# A helical minibinder against a C-CAP/cofactor C-like domain

The target was a C-CAP/cofactor C-like domain-containing protein from Sar, possibly a single domain of it: MSAKKQGNRWNLSGVKGKKGDMMMATVEVKDKKESAYLMDNQFANIFVKNKTSSVALDGCKNCTVTVDEVIATVEVTNCKDITIIVNKQCPSVAIDKTDSCNIDLTKVADPASVDVIAAKSSAMNIQFTHNGVTVEKPLPEQFKYRLDLSGNAKVITEVSDIYSA

The starting design was a minibinder of 89 residues: QHLSEEEKAEILHALQQRLANLQQRAFRIRFMIYEIMEELKELERSEDGAGNERMYRFLQRRLERYMRWLEHVRRRMEEVSEEIRRLRQ

Modelled complex:
Amino acid sequence: MSAKKQGNRWNLSGVKGKKGDMMMATVEVKDKKESAYLMDNQFANIFVKNKTSSVALDGCKNCTVTVDEVIATVEVTNCKDITIIVNKQCPSVAIDKTDSCNIDLTKVADPASVDVIAAKSSAMNIQFTHNGVTVEKPLPEQFKYRLDLSGNAKVITEVSDIYSA
Amino acid sequence: QHLSEEEKAEILHALQQRLANLQQRAFRIRFMIYEIMEELKELERSEDGAGNERMYRFLQRRLERYMRWLEHVRRRMEEVSEEIRRLRQ
């Protein structure tokens, strides 16, 4: 199935492979102003080629999405069992309402420059290269909140380790 | 009150770096808001009817999320800017 462009957006929907028999699909972005919207794909290896403004996944399951270079954001929303591979650069990855998401930054020269933001999501991991070695770290899912009432009242947030067994 | 000039300089540098990072984040969020609003305009012109409902809801929810996110980042930027001003006095 091939992607279809509407305005500046490439749409790719309904790519359906099977466990053990993944479907491959490519979105060939032609101008950096263009974006990709990937909807309702299952068991698919999707490649978003070239420089793009943004990439959004909506309702995808068991997919691997490889992006080359993204100017703004890769978004993962309402998804399950997703892997995002960044070949060159992406300044931000946003994860929302998603269960199981692996962010692979092992090919990114400066992985510390990538903001990963998560809400209403679980089972998230980041892979990256540090000192020549591949490292994988889980993202926190549980937080402790305390009030700080000295001066301007504010909420202090910490990662909770109560369930880190 | 008990901060040395070196300590003030280090805190100021950290605050300035934090502000710069927040400014970059705000810029990307505004860019996404602009893109989403342009896509909503395009959807209204297309007259595809029921076929567009899923995309319209997705874009509206996405826009709401980015707008809330922008407001949060703007508040954080105001807080950091005020700390910088207080430290320079």

The site lay mainly on the target's strands and adjoining loops, where small residues such as Ser53, Ser54 and Ala72 sat alongside Tyr37 and the charged Arg9, Asp58, Glu75 and Asp96. The binder met this surface with two helices. All structures and effects described here were predicted by computation, not measured. Substitutions always refer to the binder, and target residues are identified as such.

## Helix 1 and the target's Arg9

The predicted verdict on Arg28Asn/Glu35Asp was reduced binding, and the starting design was retained. In helix 1, Arg28 had rested on the target's Pro91 and formed a salt bridge with its Asp115, while Glu35 had hydrogen-bonded to its Ser53. The variant could not be placed reliably on the target, so its contacts were unknown. Both side chains became shorter and position 28 lost its charge, either of which might have mattered.

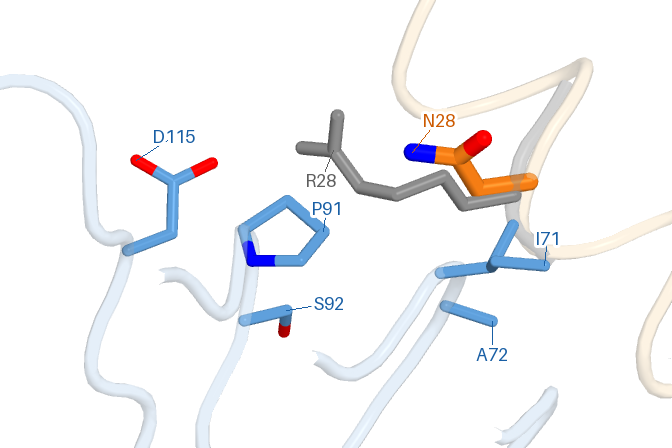
Arg28Asn laid onto the earlier design's pose near the target's Pro91 and Asp115, with the old side chain gray, the new one orange and target residues blue. Throughout, dashed lines are the polar contacts of just the one model drawn; the description keeps to bonds found in a majority of the models.

One would expect the Phe31Tyr/Glu39Asp variant to bind more tightly than the starting design, and it became the best design so far. Phe31, in helix 1, had lain against the target's Ser53 and Ala72. Tyrosine preserved that packing and added a hydrogen bond to the same serine, while Asp39 maintained the salt bridge that glutamate had made with the target's Arg9. Elsewhere, Glu42 came against the target's Gly7, and Phe58 against its Ala56. The added hydroxyl was a plausible source of the gain, although the substitutions were not tested apart.

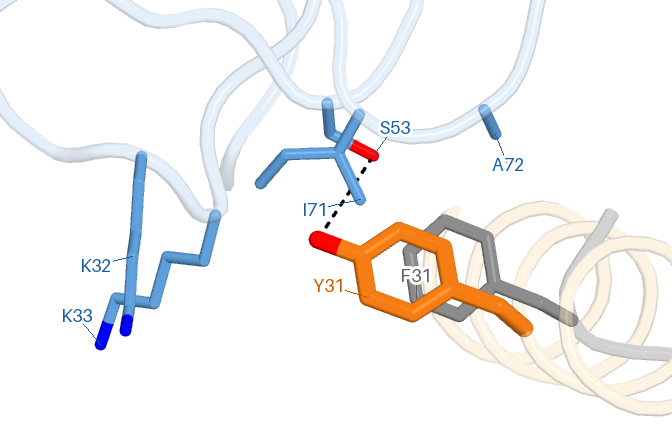
Phe31Tyr beside the target's Ser53, Ile71 and Ala72.

With Met55Ile, interaction with the target was predicted to be favoured, and the substitution was carried forward. This helix 2 position packed against the target's Arg9 and Tyr37 both before and after, so the contacts alone did not explain the improvement. The branched, less flexible isoleucine may have fitted that surface with less loss of freedom.

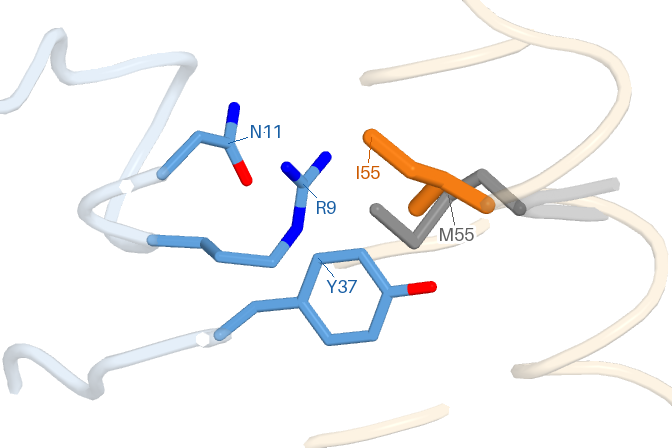
Met55Ile with the target's Arg9, Asn11 and Tyr37.

## The surfaces around the target's Ser53, Tyr37 and Asp58

Predicted affinity following Glu35Gln/Arg54Lys turned out far lower than for the best design so far, and the pair was discarded. Glu35 had by then been hydrogen-bonded to the target's Ser53 and Ser54; glutamine kept the former but exchanged the latter for the backbone of the target's Lys33. In helix 2, Arg54 had packed on the target's Met39 and paired with its Asp40 and Asp58. Lysine lost the bridge to that Asp58, perhaps because its compact amino group could not span the carboxylates as a guanidinium could. Tyr31, Phe58 and Arg62 also lost some packing.

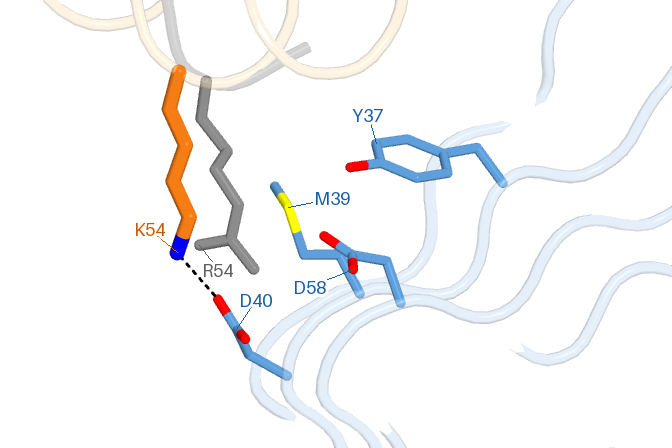
Arg54Lys with the target's Met39, Asp40 and Asp58.

Glu35Asp/Tyr66Ser was classed as probably a much worse binder and was not kept. Aspartate retained the charge at position 35 but, being shorter, bonded to the target's Ser53 without reaching its Ser54. In helix 2, Tyr66 had both packed against and hydrogen-bonded to the target's Glu75, whereas serine made no lasting contact. Tyr31 and Met32 lost packing too. New interactions from Arg62 to the target's Ser54 and from Arg65 to its Asp96 evidently did not compensate.

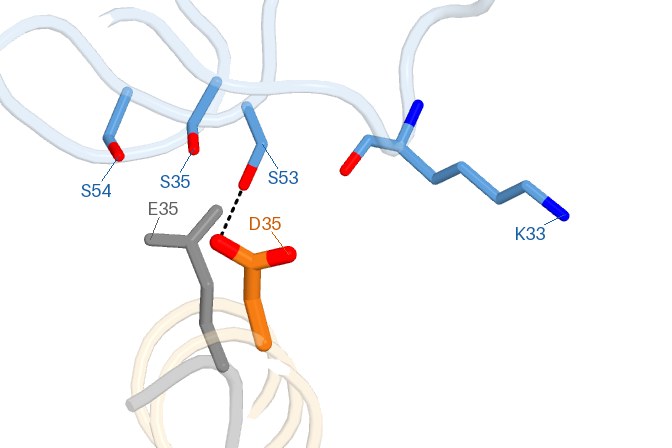
Glu35Asp near the target's Ser53 and Ser54.

For Tyr31Trp/Ile55Glu, the computed verdict was reduced binding, leaving the best design unchanged. Tryptophan still hydrogen-bonded to the target's Ser53 and lay on its Ile71 and Ala72, but no longer packed against the serine. Glu55 stayed against the target's Tyr37 and replaced packing on its Arg9 with a salt bridge. An exposed ion pair may have been a poor exchange for nonpolar contact, since charged groups are costly to strip of water, but the larger ring could also have been responsible.

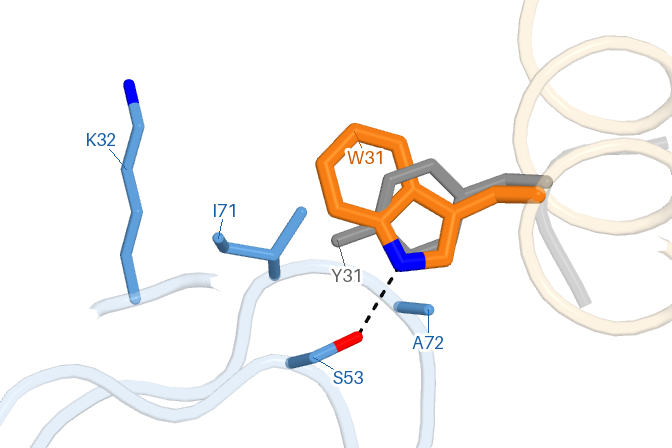
Tyr31Trp against the target's Ser53, Ile71 and Ala72.

The Glu35Asn/Ile55Asp variant would be expected to bind far more weakly than the best design so far, and was set aside. Asparagine only grazed the target's Ser53, giving up the hydrogen bonds of Glu35. Asp55 formed a salt bridge with the target's Arg9 but lost isoleucine's packing on that residue and on the target's Tyr37. Neither acidic replacement at position 55 had thus produced a better design, although each was accompanied by another substitution.

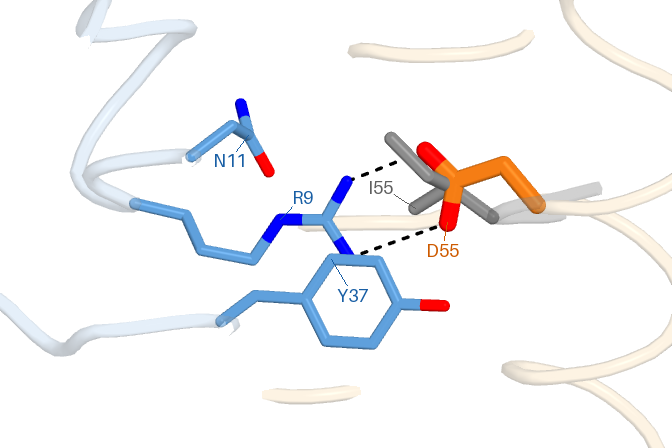
Ile55Asp facing the target's Arg9 and Tyr37.

Under Met32Ile/Arg54Met, the modelled interaction was strongly disfavoured, and neither substitution was adopted. Met32, in helix 1, had extended across the target's Ser54, Ala72 and Thr73; the shorter isoleucine touched only the threonine. Met54 preserved packing on the target's Met39 but, lacking a charge, could not pair with its Asp40 or Asp58. The binder's Asp39 also left the target's Arg9 for its Tyr37, and Tyr31 lost packing. The methionine-to-isoleucine exchange that had helped at position 55 seemed less suited to a position requiring reach.

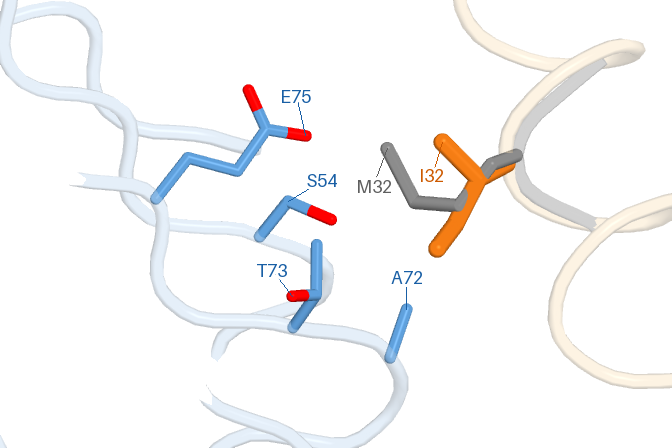
Met32Ile with the target's Ser54, Ala72 and Thr73.

## Along the two helices and their connecting loop

Computed affinity following Phe27Asp was essentially unchanged, and the substitution was not carried forward. Neither residue at this helix 1 position made a persistent contact with the target, which probably explained why so large a chemical change was tolerated. A salt bridge appeared between Arg65 and the target's Asp96 without evident benefit.

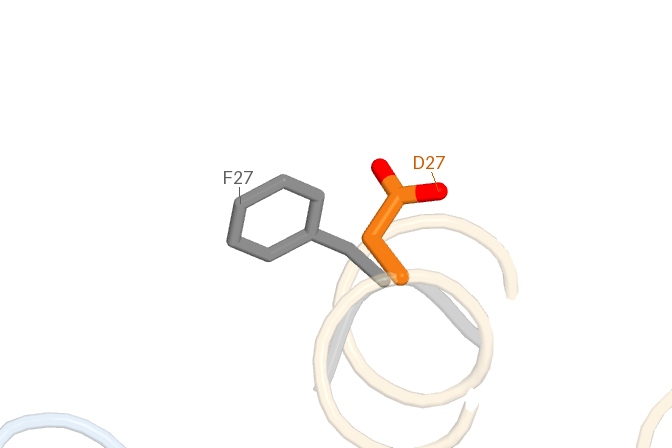
Phe27Asp, with no target residue close enough to be drawn.

Glu35Gln/Arg54Pro was judged likely to be a far poorer binder and was rejected. Gln35 again bonded to the target's Ser53 and Lys33 backbone while losing its Ser54. Proline abandoned the arginine's contacts with the target's Met39, Asp40 and Asp58, and, having no backbone amide hydrogen, may also have disturbed helix 2. As in the earlier Gln35 variant, Tyr31 lost the target's Ile71 and Phe58 lost its Thr77.

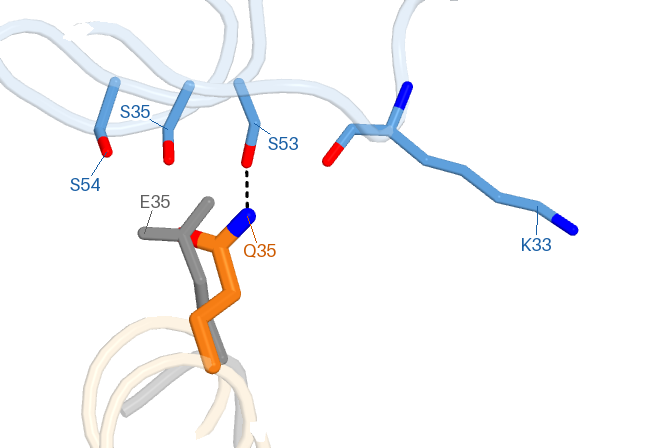
Glu35Gln near the target's Lys33, Ser53 and Ser54.

The predicted verdict on Arg61Tyr/Trp69Leu was improved binding, and this variant became the best design so far. Arg61, in helix 2, had made no stable contact, whereas tyrosine hydrogen-bonded to the target's Asp96 and packed on its Lys97. A phenol suits such a pair, offering a hydroxyl to the carboxylate and a flat face to the lysine's aliphatic chain. Trp69 had touched the target in the starting design but no longer did so consistently, and neither did leucine. Although Arg62 lost packing on the target's Glu75, the result suggested a net gain from Tyr61; a contribution from Leu69 could not be excluded.

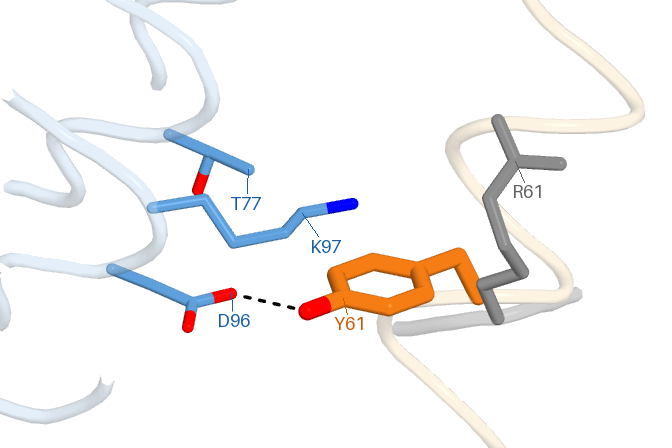
Arg61Tyr beside the target's Asp96 and Lys97.

One would expect Glu35Arg/Ser46Lys to bind much more weakly than this new best design, and it was dropped. Arg35 bonded to the backbone of the target's Lys33 in place of its Ser53 and Ser54. In the loop between the helices, Ser46 had hydrogen-bonded to the target's Gln6, against which lysine merely packed. Tyr31 also lost its hydrogen bond and its contact with the target's Ile71, suggesting that a long cation at position 35 disturbed the neighbouring ring.

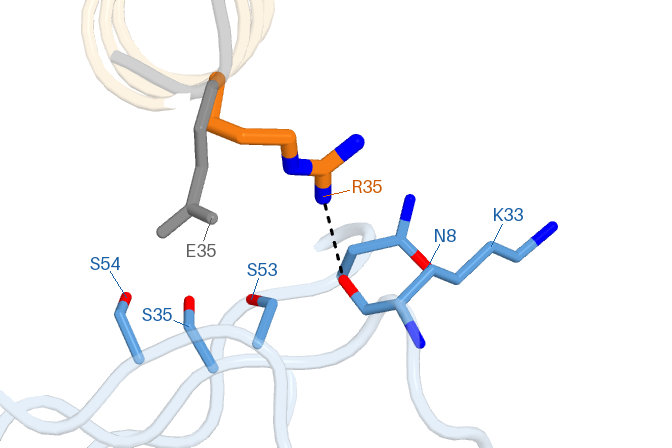
Glu35Arg among the target's Lys33, Ser35, Ser53 and Ser54.

With Met32Gln/Phe58Pro, binding was predicted to be heavily disfavoured, and the best design stood. Met32 had covered the target's Ser54, Ala72 and Thr73, while Phe58, in helix 2, had spread over its Tyr37, Ala56, Asp58 and Thr77. No dependable arrangement of the complex emerged, so new contacts could not be assigned. Replacing a broadly packed ring with a helix-breaking residue was a plausible cause, as was the greater polarity at position 32.

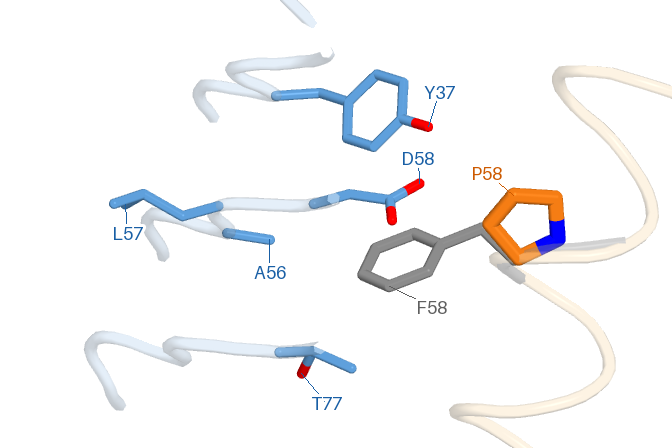
Phe58Pro laid onto the earlier design's pose near the target's Tyr37, Ala56, Asp58 and Thr77.

## Further positions on helices 1 and 2

Predicted affinity following Gly51Lys stayed about the same, and glycine was retained. Neither residue, early in helix 2, engaged the target consistently, so the added charge presumably remained in solvent.

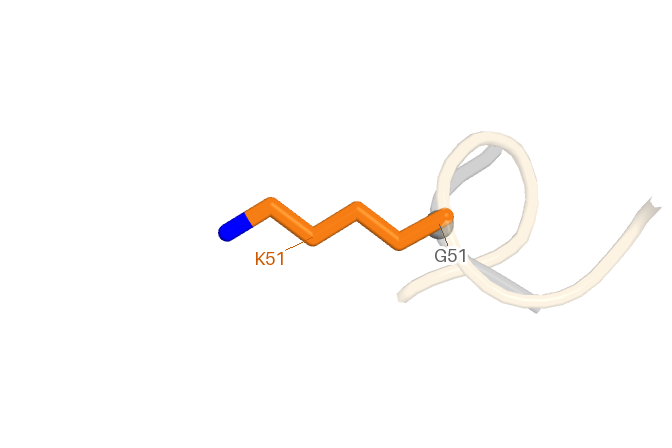
Gly51Lys, with no target residue near enough to be shown.

Tyr31Thr/Arg65Phe was rated as probably a much weaker binder and was not taken further. Threonine lost the tyrosine's hydrogen bond to the target's Ser53 and its packing on the target's Ile71 and Ala72; a hydroxyl on so short a side chain apparently could not stand in for the phenol. Phe65, in helix 2, gave up the arginine's salt bridge to the target's Asp96 and found no replacement. Glu35 also lost its bond to the target's Ser54, although Arg25 gained a salt bridge with its Asp115.

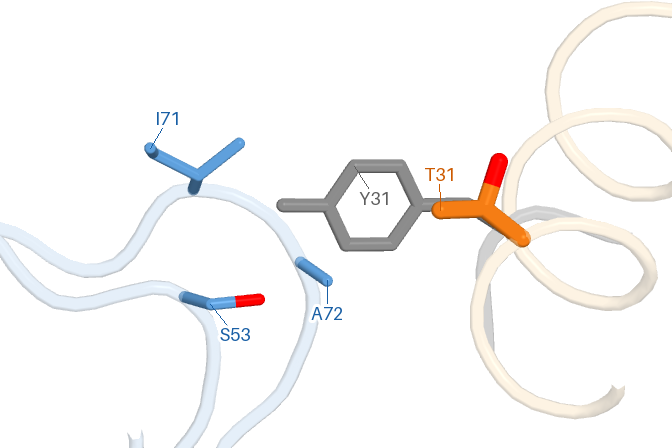
Tyr31Thr opposite the target's Ser53, Ile71 and Ala72.

The computed verdict on Asn21Met was little or no change in binding, and asparagine was kept. This helix 1 position had no sustained contact before or after, leaving the nonpolar side chain without an evident partner.

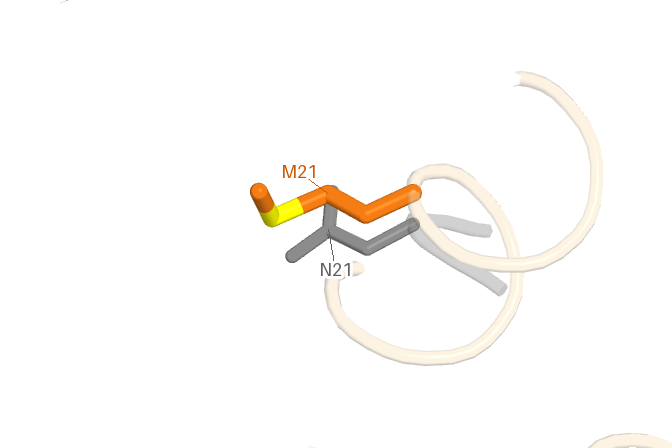
Asn21Met, with no target residue within drawing range.

The Ala50Glu variant would be expected to bind about as tightly as the best design so far, which it did not replace. Neither alanine nor glutamate at this position near the start of helix 2 held a contact with the target, consistent with the neutral result.

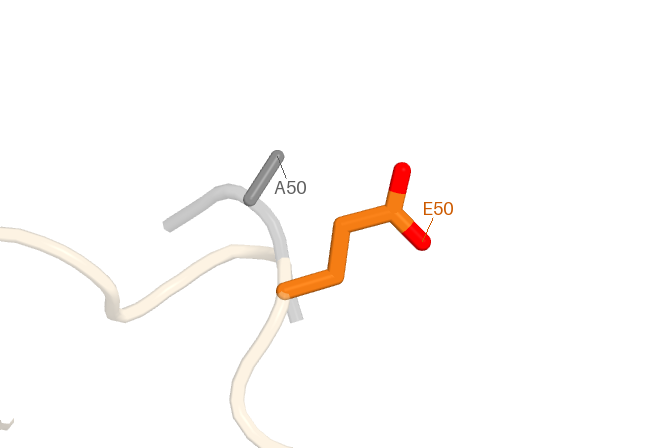
Ala50Glu, with no target residue close enough to appear.

## The complete interface

The best design overall carried Phe31Tyr/Glu39Asp/Met55Ile/Arg61Tyr/Trp69Leu. It had a confidently modelled interface and was predicted to bind far better than the starting design.

Its sequence was: QHLSEEEKAEILHALQQRLANLQQRAFRIRYMIYEIMEDLKELERSEDGAGNERIYRFLQYRLERYMRLLEHVRRRMEEVSEEIRRLRQ

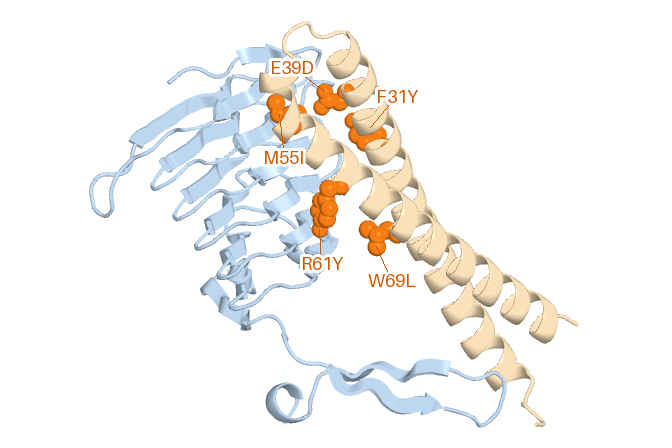
The whole final complex, with the target pale blue, the binder pale orange and side chains that differ from the start as orange spheres.

On helix 1, the predictions favoured Arg28 opposite the target's Asp115, a tyrosine at 31 combining packing with a hydrogen bond, and a long nonpolar side chain at 32. They also favoured a glutamate at 35, able to reach the target's Ser53 and Ser54, and an aspartate at 39 facing its Arg9.

On helix 2, they favoured Arg54 across the target's Asp40 and Asp58, isoleucine at 55 against its Arg9 and Tyr37, and a broadly packed aromatic ring at 58. Tyr61 and Arg65 met the target's Asp96, while Arg62 and Tyr66 met its Glu75. Most of these preferences were inferred from paired substitutions or retained contacts; only the gain from Ile55 was isolated.

The changes made at positions 21, 27, 50 and 51 had little predicted effect. The predictions argued against replacing Glu35 or Arg54, placing an acid at 55, shrinking the contacting aromatic residues, or introducing proline into helix 2.